The starting design was a 119-residue nanobody that sat with all three of its CDR loops against a YhcH/YjgK/YiaL family protein from Bacillota. Every structure and binding outcome described here was predicted by computation, and none came from an experiment.

Target sequence: MIIGNLLNIKEEIGLYPSGIQAGLKFLLETDLFSLSLGEHEIQGKQIYAKITEYETEPKEQRRPESHEKYIDIQYICSGEEMITSAPIAGIGEIDEDCLRERDILFYKNVAAETQVILTQGMFAVFFPWDVHRANCNASEQPNKIKKILLKISMDVLNS

Starting nanobody, numbered sequentially rather than by an antibody scheme: EVQLVESGGGLVQPGGSLRLSCAASGRTLEYYTVGWFRQAPGQEREFVALITGLLDLTDYSDSAKGRFTISRDNAKNTVYLQMNSLKPEDTGVYFCAARYVADFGKVYWGQGTQVTVSS

Modelled complex:
Amino acid sequence: MIIGNLLNIKEEIGLYPSGIQAGLKFLLETDLFSLSLGEHEIQGKQIYAKITEYETEPKEQRRPESHEKYIDIQYICSGEEMITSAPIAGIGEIDEDCLRERDILFYKNVAAETQVILTQGMFAVFFPWDVHRANCNASEQPNKIKKILLKISMDVLNS
Amino acid sequence: EVQLVESGGGLVQPGGSLRLSCAASGRTLEYYTVGWFRQAPGQEREFVALITGLLDLTDYSDSAKGRFTISRDNAKNTVYLQMNSLKPEDTGVYFCAARYVADFGKVYWGQGTQVTVSS
């Protein structure tokens, strides 16, 4: 898991693999004036964005998940969200296998999760080895979130 | 809060050139994606060009590609649109707009500058 802030991109962009750079550059580019909800292709199906709005939920209602084909970059446009992460190594039990249809594994139990509060301008990078929960309450009350989820195919990570 | 003032518009013959300026006060434009938009009489406002905050990545409408160049001068807190090979179809009011790179949905607009291309 990598945590960053878009305001530091000038100093930090060169530290990321090229596939992640392309996703982060999209956050700076043209669709910034009139982004609609839904999916937007950046590089066909290899790099795309999902723009969504929703309310956060208690952590206990959020299922821990991972992806095998795509890296997640979760960027907070507005609101406050808690995310959690744990390394896939040592997580014992799969709850539901949706890899073929949705590129998702769900897990039953995840111990010793790292918790991070994301606010406007922050992003989290989740690799296939990062088990994560998104959309968790950052405080005792639900928060309205606008998010850009970037999907970066592992095939183009370093191309 | 940023305030934007456009200048450099005017009357020019077909094939001529103009340089538009978008000068900012209140905040440095370095952290802002700045775009130029235009509106002809009886038409909707249309995208012309943008330059991103921080990385200075540029994008152009199809009608602007190859003729227009957007640039940024952070020392002067100003974004420029160099317009070459002007055509009557480029006639309209040109607006600059700015959005802070981390703040989706909040856009600041200038008042506009008139560009007229006619013989």
């Amino acid at each position: 898991m990598i945590i960053g802030n878009l305001l530091n991109i000038k100093e930090e962009i060169g530290l990321y693999p090229s596939g992640i750079q392309a996703g982060l550059k999209f956050l700076l580019e043209t669709d910034l004036f009139s982004l609609s909800l839904g999916e937007h292709e950046i590089q066909g199906k290899q790099i795309y964005a999902k723009i969504t709005e929703y309310e956060t939920e208690p952590k206990e209602q959020r299922r821990p998940e991972s992806h095998e084909k795509y890296i997640d970059i979760q960027y907070i446009c507005s609101g406050e969200e808690m995310i959690t992460s744990a390394p896939i190594a040592g997580i014992g039990e799969i709850d539901e296998d949706c890899l073929r249809e949705r590129d998702i594994l769900f897990y039953k139990n995840v111990a010793a999760e790292t918790q991070v509060i994301l606010t406007q301008g922050m992003f989290a990078v989740f690799f296939p080895w990062d088990v994560h929960r998104a959309n968790c309450n950052a405080s005792e009350q639900p928060n309205k979130i606008k998010k850009i989820l970037l999907k970066i195919s592992m095939d183009v990570l370093n191309s | 809060e940023v305030q934007l003032v456009e200048s450099g518009g005017g009357l020019v013959q077909p094939g001529g050139s103009l340089r538009l300026s978008c000068a900012a006060s209140g905040r440095t434009l370095e952290y802002y994606t700045v775009g130029w938009f235009r509106q002809a009489p009886g038409q909707e406002r249309e995208f012309v060009a943008l330059i991103t905050g921080l990385l200075d990545l540029t994008d152009y409408s199809d009608s602007a590609k190859g003729r227009f160049t957007i640039s940024r001068d952070n020392a002067k807190n100003t974004v420029y649109l160099q317009m070459n090979s002007l055509k009557p179809e480029d006639t309209g009011v040109y607006f600059c707009a700015a959005r802070y790179v981390a703040d989706f949905g909040k856009v600041y607009w200038g008042q506009g500058t008139q560009v007229t291309v006619s013989s």

In CDR2, Leu54 rested on target Leu7 and Ile9, and Leu55 on target Ile9, Lys10, Ile13 and Leu28. In CDR1, Glu30 formed a salt bridge with target Lys10, while Thr33 hydrogen-bonded to the backbone of target Leu28. CDR3 placed Arg99 against target Leu32, Tyr100 against target Leu7, and Phe104 on the target's strands. Each trial was compared with the reference, meaning the best design up to that point.

The first trial put phenylalanine in place of Leu50 in CDR2, and predicted affinity was essentially unchanged. The leucine had only grazed target Glu29 and Phe33. The larger ring lay against Glu29, but binder Leu57 lost its contact there, so one interaction may simply have replaced another. Leu50 was retained.

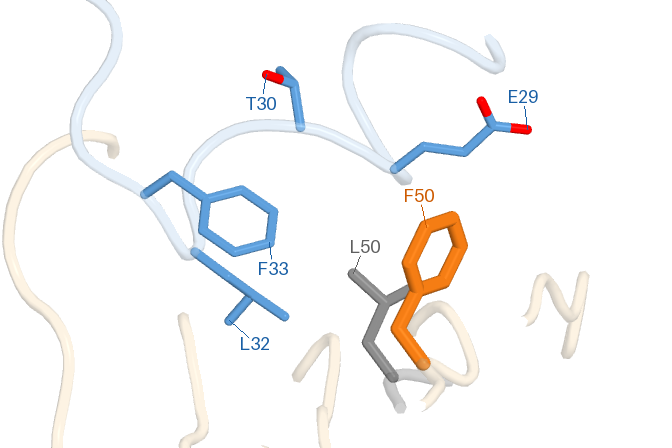
Phenylalanine (orange) in place of binder Leu50 (gray), with target Glu29, Thr30, Leu32 and Phe33 in blue. Here and below, any dashes link polar atoms that lie close in one sampled model; a bond that most other predictions lack is treated as absent in the text.

Isoleucine in place of Thr33, with phenylalanine in place of Arg99, was predicted to destabilize the complex severely. Both original residues had leaned on target Leu32, and isoleucine lacks the hydroxyl that lets threonine bond to a backbone such as that of target Leu28. The variant could not be placed reliably, leaving its contacts and the share of each mutation unknown.

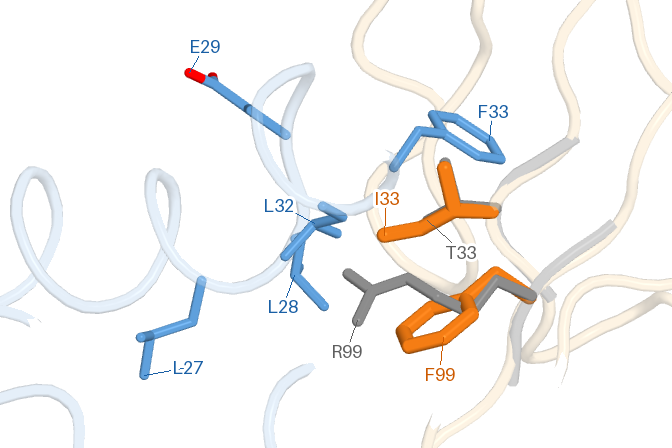
Isoleucine in place of Thr33 and phenylalanine in place of Arg99, overlaid on the reference pose near target Leu28, Glu29 and Leu32.

Predicted affinity fell sharply with aspartate in place of Gly53 in CDR2. The glycine had brushed target Leu28, whereas the aspartate found no stable partner. The salt bridge to target Lys10 disappeared, and binder Thr52 and Leu54 parted from target Glu29 and Leu7, respectively. A larger, charged residue may have disturbed how the loop was seated.

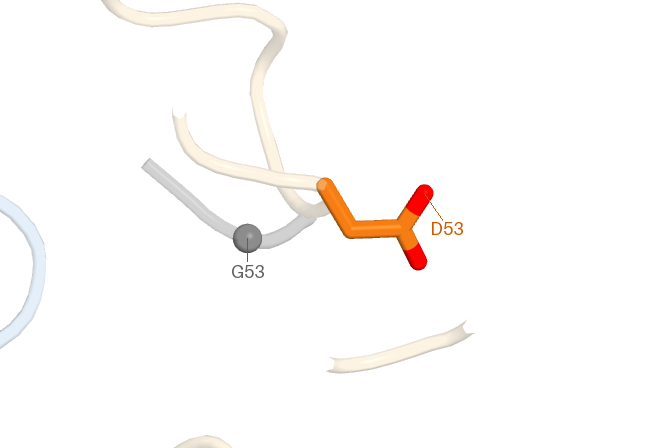
Aspartate in place of Gly53, with no target residue near enough to be drawn.

The next trial paired tryptophan in place of Glu30 with leucine in place of Tyr100, and was predicted to impair binding greatly. The uncharged tryptophan merely skimmed target Lys10, and the leucine gave up target Leu7 for a faint contact with target Asp31. Binder Ala102 also lost its backbone hydrogen bond to target Tyr75. The missing salt bridge was a plausible cause, although it was not isolated.

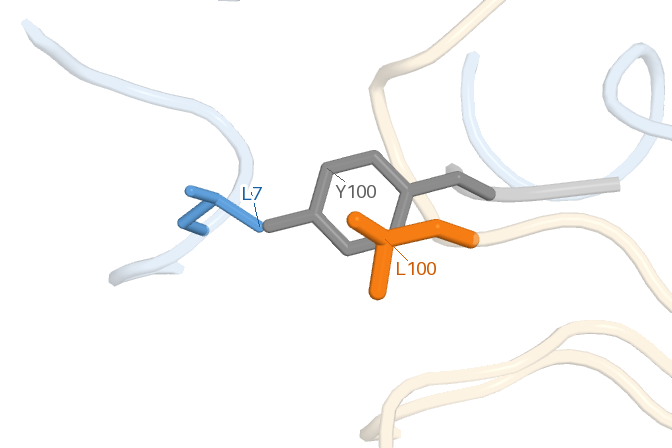
Leucine in place of Tyr100, shown with target Leu7.

Alanine in place of Gly53, together with histidine in place of Phe104, was predicted to stabilize the complex. Like glycine, the alanine hardly reached target Leu28. The histidine kept phenylalanine's packing on target Tyr75 and Cys77, exchanged target Ile148 for Asp31, and added a hydrogen bond to Tyr75, suggesting that a polar ring suited this site. Binder Arg99 gained hydrogen bonds to the target backbone at Leu28 and Thr30, while binder Ala102 lost its bond to Tyr75. The contributions of the mutations could not be separated, and both entered the reference.

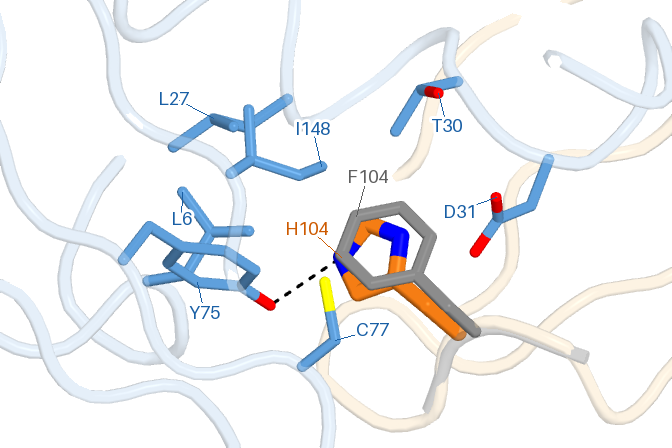
Histidine in place of Phe104, among target residues including Asp31, Tyr75, Cys77 and Ile148.

With glycine in place of Leu54 and phenylalanine in place of His104, predicted affinity decreased steeply. Glycine had no side chain to maintain the leucine's packing on target Leu7 and Ile9. The phenylalanine lay against target Leu35, Ile51, Cys77, Lys146 and Ile148, but lacked histidine's hydrogen bond to target Tyr75. Either loss could have contributed.

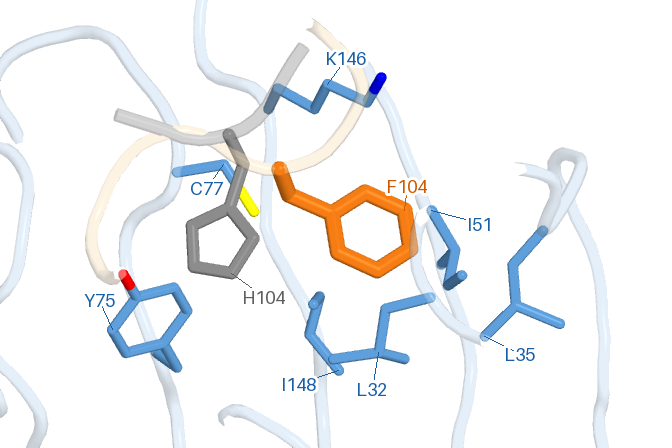
Phenylalanine in place of His104, with target residues including Leu35, Ile51, Tyr75, Cys77 and Ile148.

Isoleucine in place of Ala53 and tryptophan in place of Leu54 were together predicted to destabilize the complex markedly. The isoleucine made no lasting contact, and the tryptophan left target Leu7 to lie on Ile9, Lys10 and Leu28. Neighbouring binder Leu55 lost target Ile9 and Ile13, as though the added bulk had crowded it out of position.

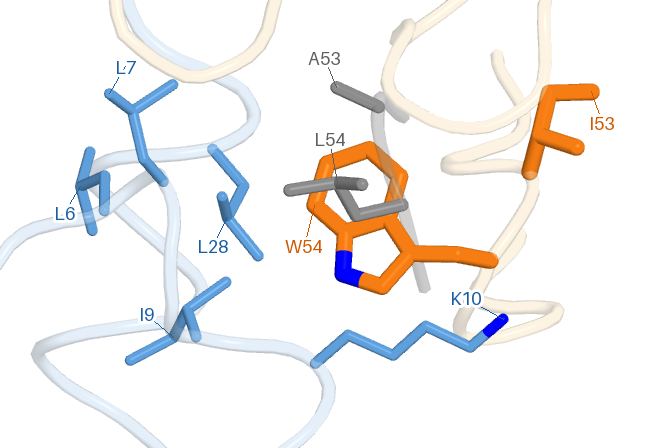
Isoleucine in place of Ala53 and tryptophan in place of Leu54, near target Leu7, Ile9, Lys10 and Leu28.

Arginine in place of Tyr100 was predicted to improve binding. The tyrosine's contact with target Leu7 was lost, and the arginine only brushed target Asp31, so its direct contacts did not explain the gain. Attraction between the opposite charges may have helped, as may adjustments nearby. Binder Leu57 regained target Glu29, binder Ala102 met target Leu6, and binder Arg99 bonded to the target backbone at Asp31 instead of Leu27 and Leu28. Arg100 was carried forward.

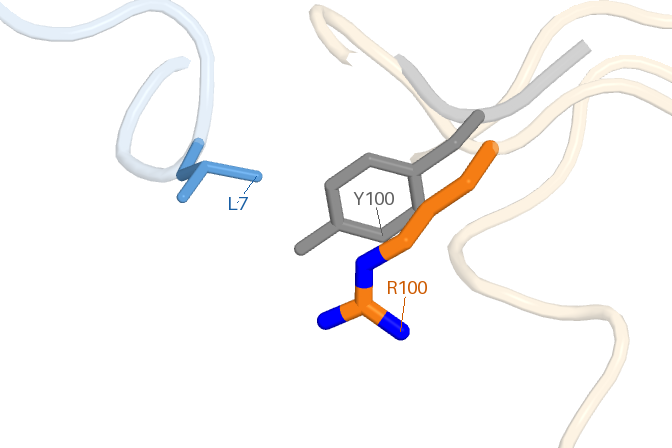
Arginine in place of Tyr100, shown with target Leu7.

A trial of serine in place of Leu54 produced a large decrease in predicted affinity. No dependable arrangement of the complex emerged. Because this mutation was made alone, it pointed directly to position 54, where a small polar side chain probably could not cover the hydrophobic surface of target Leu7 and Ile9.

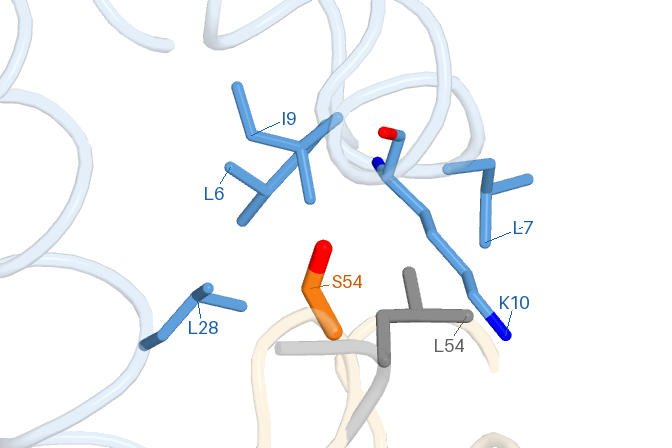
Serine in place of Leu54, superimposed on the reference pose beside target Leu7, Ile9 and Lys10.

Phenylalanine in place of Leu50, now combined with isoleucine in place of Val107 in CDR3, increased predicted affinity. Leu50 had by then been resting on target Phe33, and the ring spanned both that residue and target Glu29. Isoleucine, one carbon larger than valine, turned a marginal approach to target Leu32 into real packing. Since Phe50 had earlier been neutral, the gain could have come from Ile107, from the pairing or from the altered background. Both mutations joined the reference.

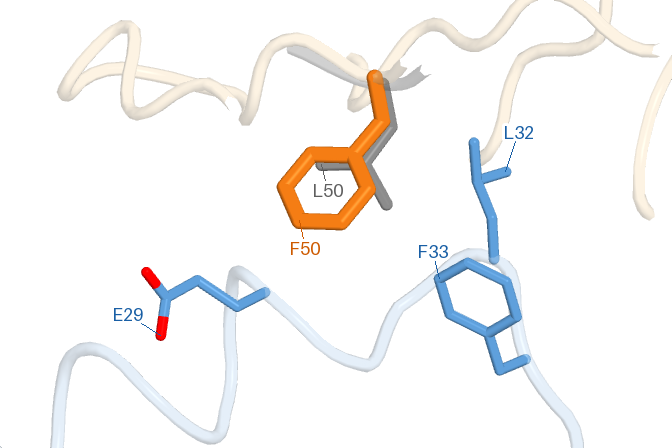
Phenylalanine in place of Leu50, with target Glu29, Leu32 and Phe33.

Leucine in place of both Phe50 and His104 was predicted to impair binding severely. Leu50 kept target Phe33 but let go of target Glu29. Leu104 touched target Cys77 and Ser78, with neither packing nor a hydrogen bond to target Tyr75, and binder Thr33 lost its hold on target Asp31. Aliphatic side chains seemed a poor substitute for one or both rings.

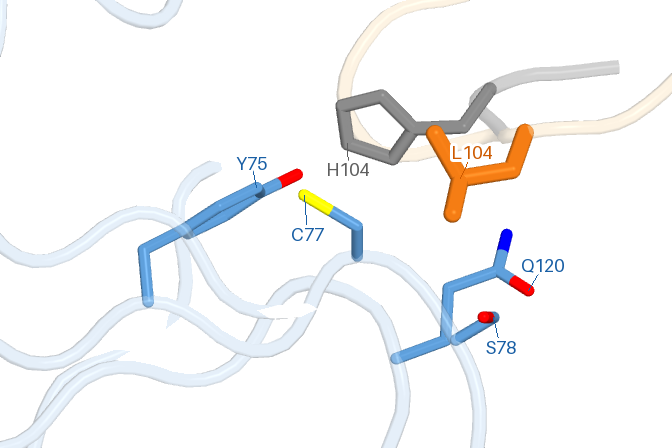
Leucine in place of His104, near target Tyr75, Cys77, Ser78 and Gln120.

Predicted affinity dropped far below that of the reference with isoleucine in place of Leu54 and threonine in place of His104. The differently branched isoleucine kept target Leu7 but traded Ile9 for Lys10. Threonine retained only target Cys77, perhaps because it was too short to bring its hydroxyl to target Tyr75. Binder Thr33 again separated from target Asp31.

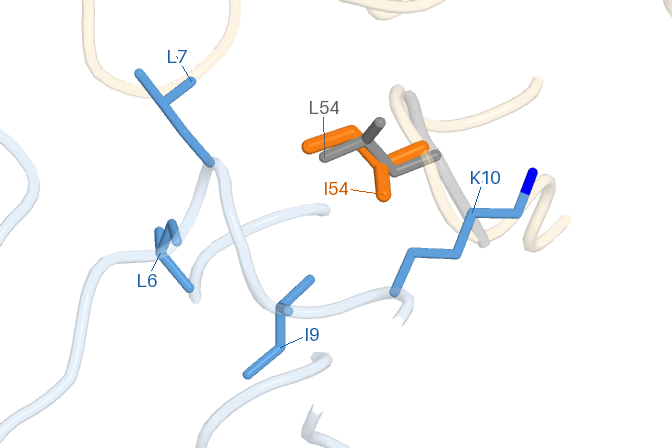
Isoleucine in place of Leu54, beside target Leu6, Leu7, Ile9 and Lys10.

Alanine in place of Leu55 was predicted to destabilize the complex greatly. The leucine had nestled among target Ile9, Lys10, Ile13 and Leu28, and without it the nanobody's placement became uncertain. A methyl group was probably too small to fill this largely hydrophobic patch.

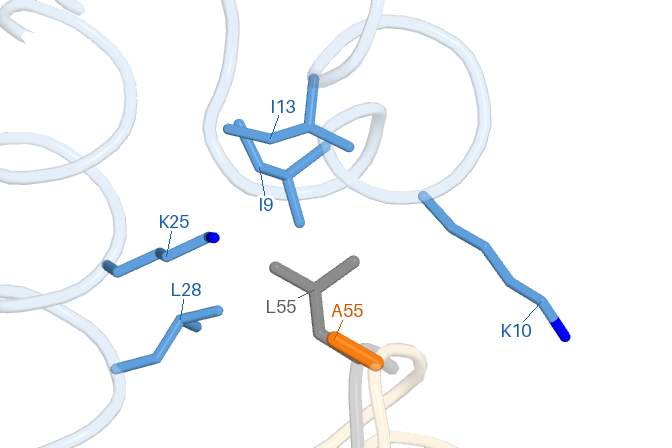
Alanine in place of Leu55, overlaid on the reference pose among target Ile9, Lys10, Ile13, Lys25 and Leu28.

Phenylalanine in place of Leu55 was predicted to impair binding strongly. The ring kept all of leucine's partners and added target Lys25, but binder Leu54 shifted from target Leu7 and Ile9 to Lys10. The larger residue thus appeared to gain contact at its neighbour's expense.

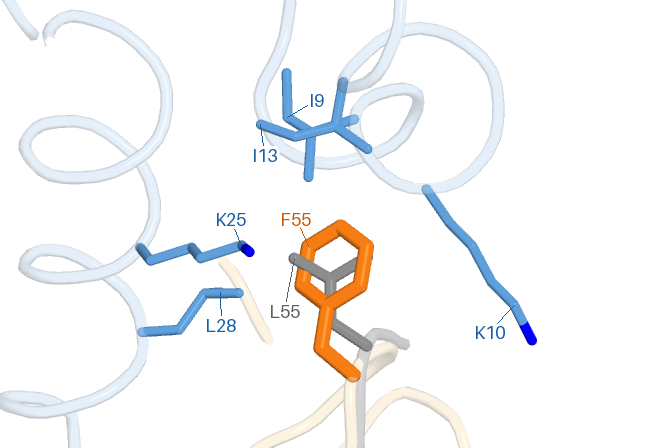
Phenylalanine in place of Leu55, among target Ile9, Lys10, Ile13, Lys25 and Leu28.

When valine was introduced in place of both Ala53 and Ile107, predicted affinity decreased sharply. The alanine had been just within reach of target Leu28 and the isoleucine had rested on target Leu32, but the variant gave no trustworthy pose for comparison. Earlier references had accommodated Val107, which cast suspicion on the branched side chain at position 53 without proving it responsible.

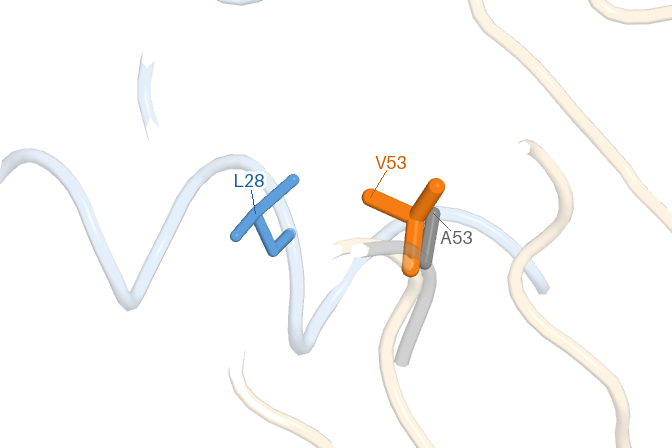
Valine in place of Ala53, superimposed on the reference pose near target Leu28.

Tyrosine in place of Thr33, with phenylalanine in place of Arg100, was predicted to destabilize the complex substantially. Threonine had hydrogen-bonded to target Asp31 and packed against it and Leu32, whereas tyrosine made only glancing contacts, possibly because it was too large to fit. The phenylalanine turned from target Asp31 to Leu7. Binder Arg99 lost its bond to the Asp31 backbone, and binder Phe47 and Phe50 both left target Phe33. Neither mutation was kept.

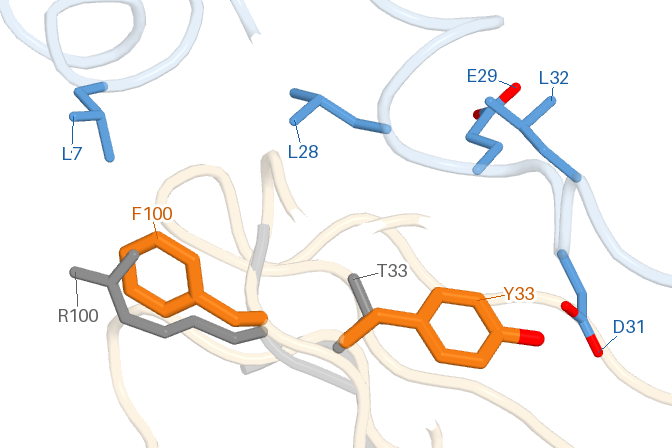
Tyrosine in place of Thr33 and phenylalanine in place of Arg100, with target Leu7, Leu28, Glu29, Asp31 and Leu32.

The best design overall therefore came from the tenth trial. It differed from the start by Phe50, Ala53, Arg100, His104 and Ile107, had a confidently modelled interface, and was predicted to bind far better.

Final sequence: EVQLVESGGGLVQPGGSLRLSCAASGRTLEYYTVGWFRQAPGQEREFVAFITALLDLTDYSDSAKGRFTISRDNAKNTVYLQMNSLKPEDTGVYFCAARRVADHGKIYWGQGTQVTVSS

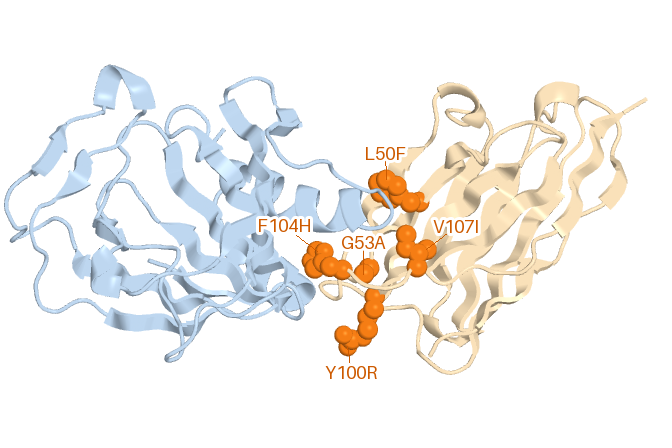
The final complex, with the target in pale blue, the binder in pale orange and the side chains that differ from the start as orange spheres.

Taken together, the predictions favored a binder that covered the target's hydrophobic patch of Leu7, Ile9, Ile13 and Leu28 with leucines at positions 54 and 55, preceded by a very small residue at 53. Binder Phe50 and Ile107, introduced together, extended the packing over target Glu29, Leu32 and Phe33, alongside framework Phe37 and Phe47. The favored polar contacts were an acid at binder position 30 for target Lys10, a compact threonine at 33 and an arginine at 99 for target Asp31, and a histidine at 104 able both to pack against target Tyr75 and to bond with it. Arginine was preferred to tyrosine at 100, despite making little contact.

The predictions argued most directly against a small polar residue at 54 and against shrinking or enlarging Leu55. They also disfavored every design with more than alanine at 53 and, on the evidence of paired mutations, those that replaced Glu30, Thr33 or His104. Side chains that fitted while leaving their neighbours' contacts intact appeared to matter more than added hydrophobic bulk.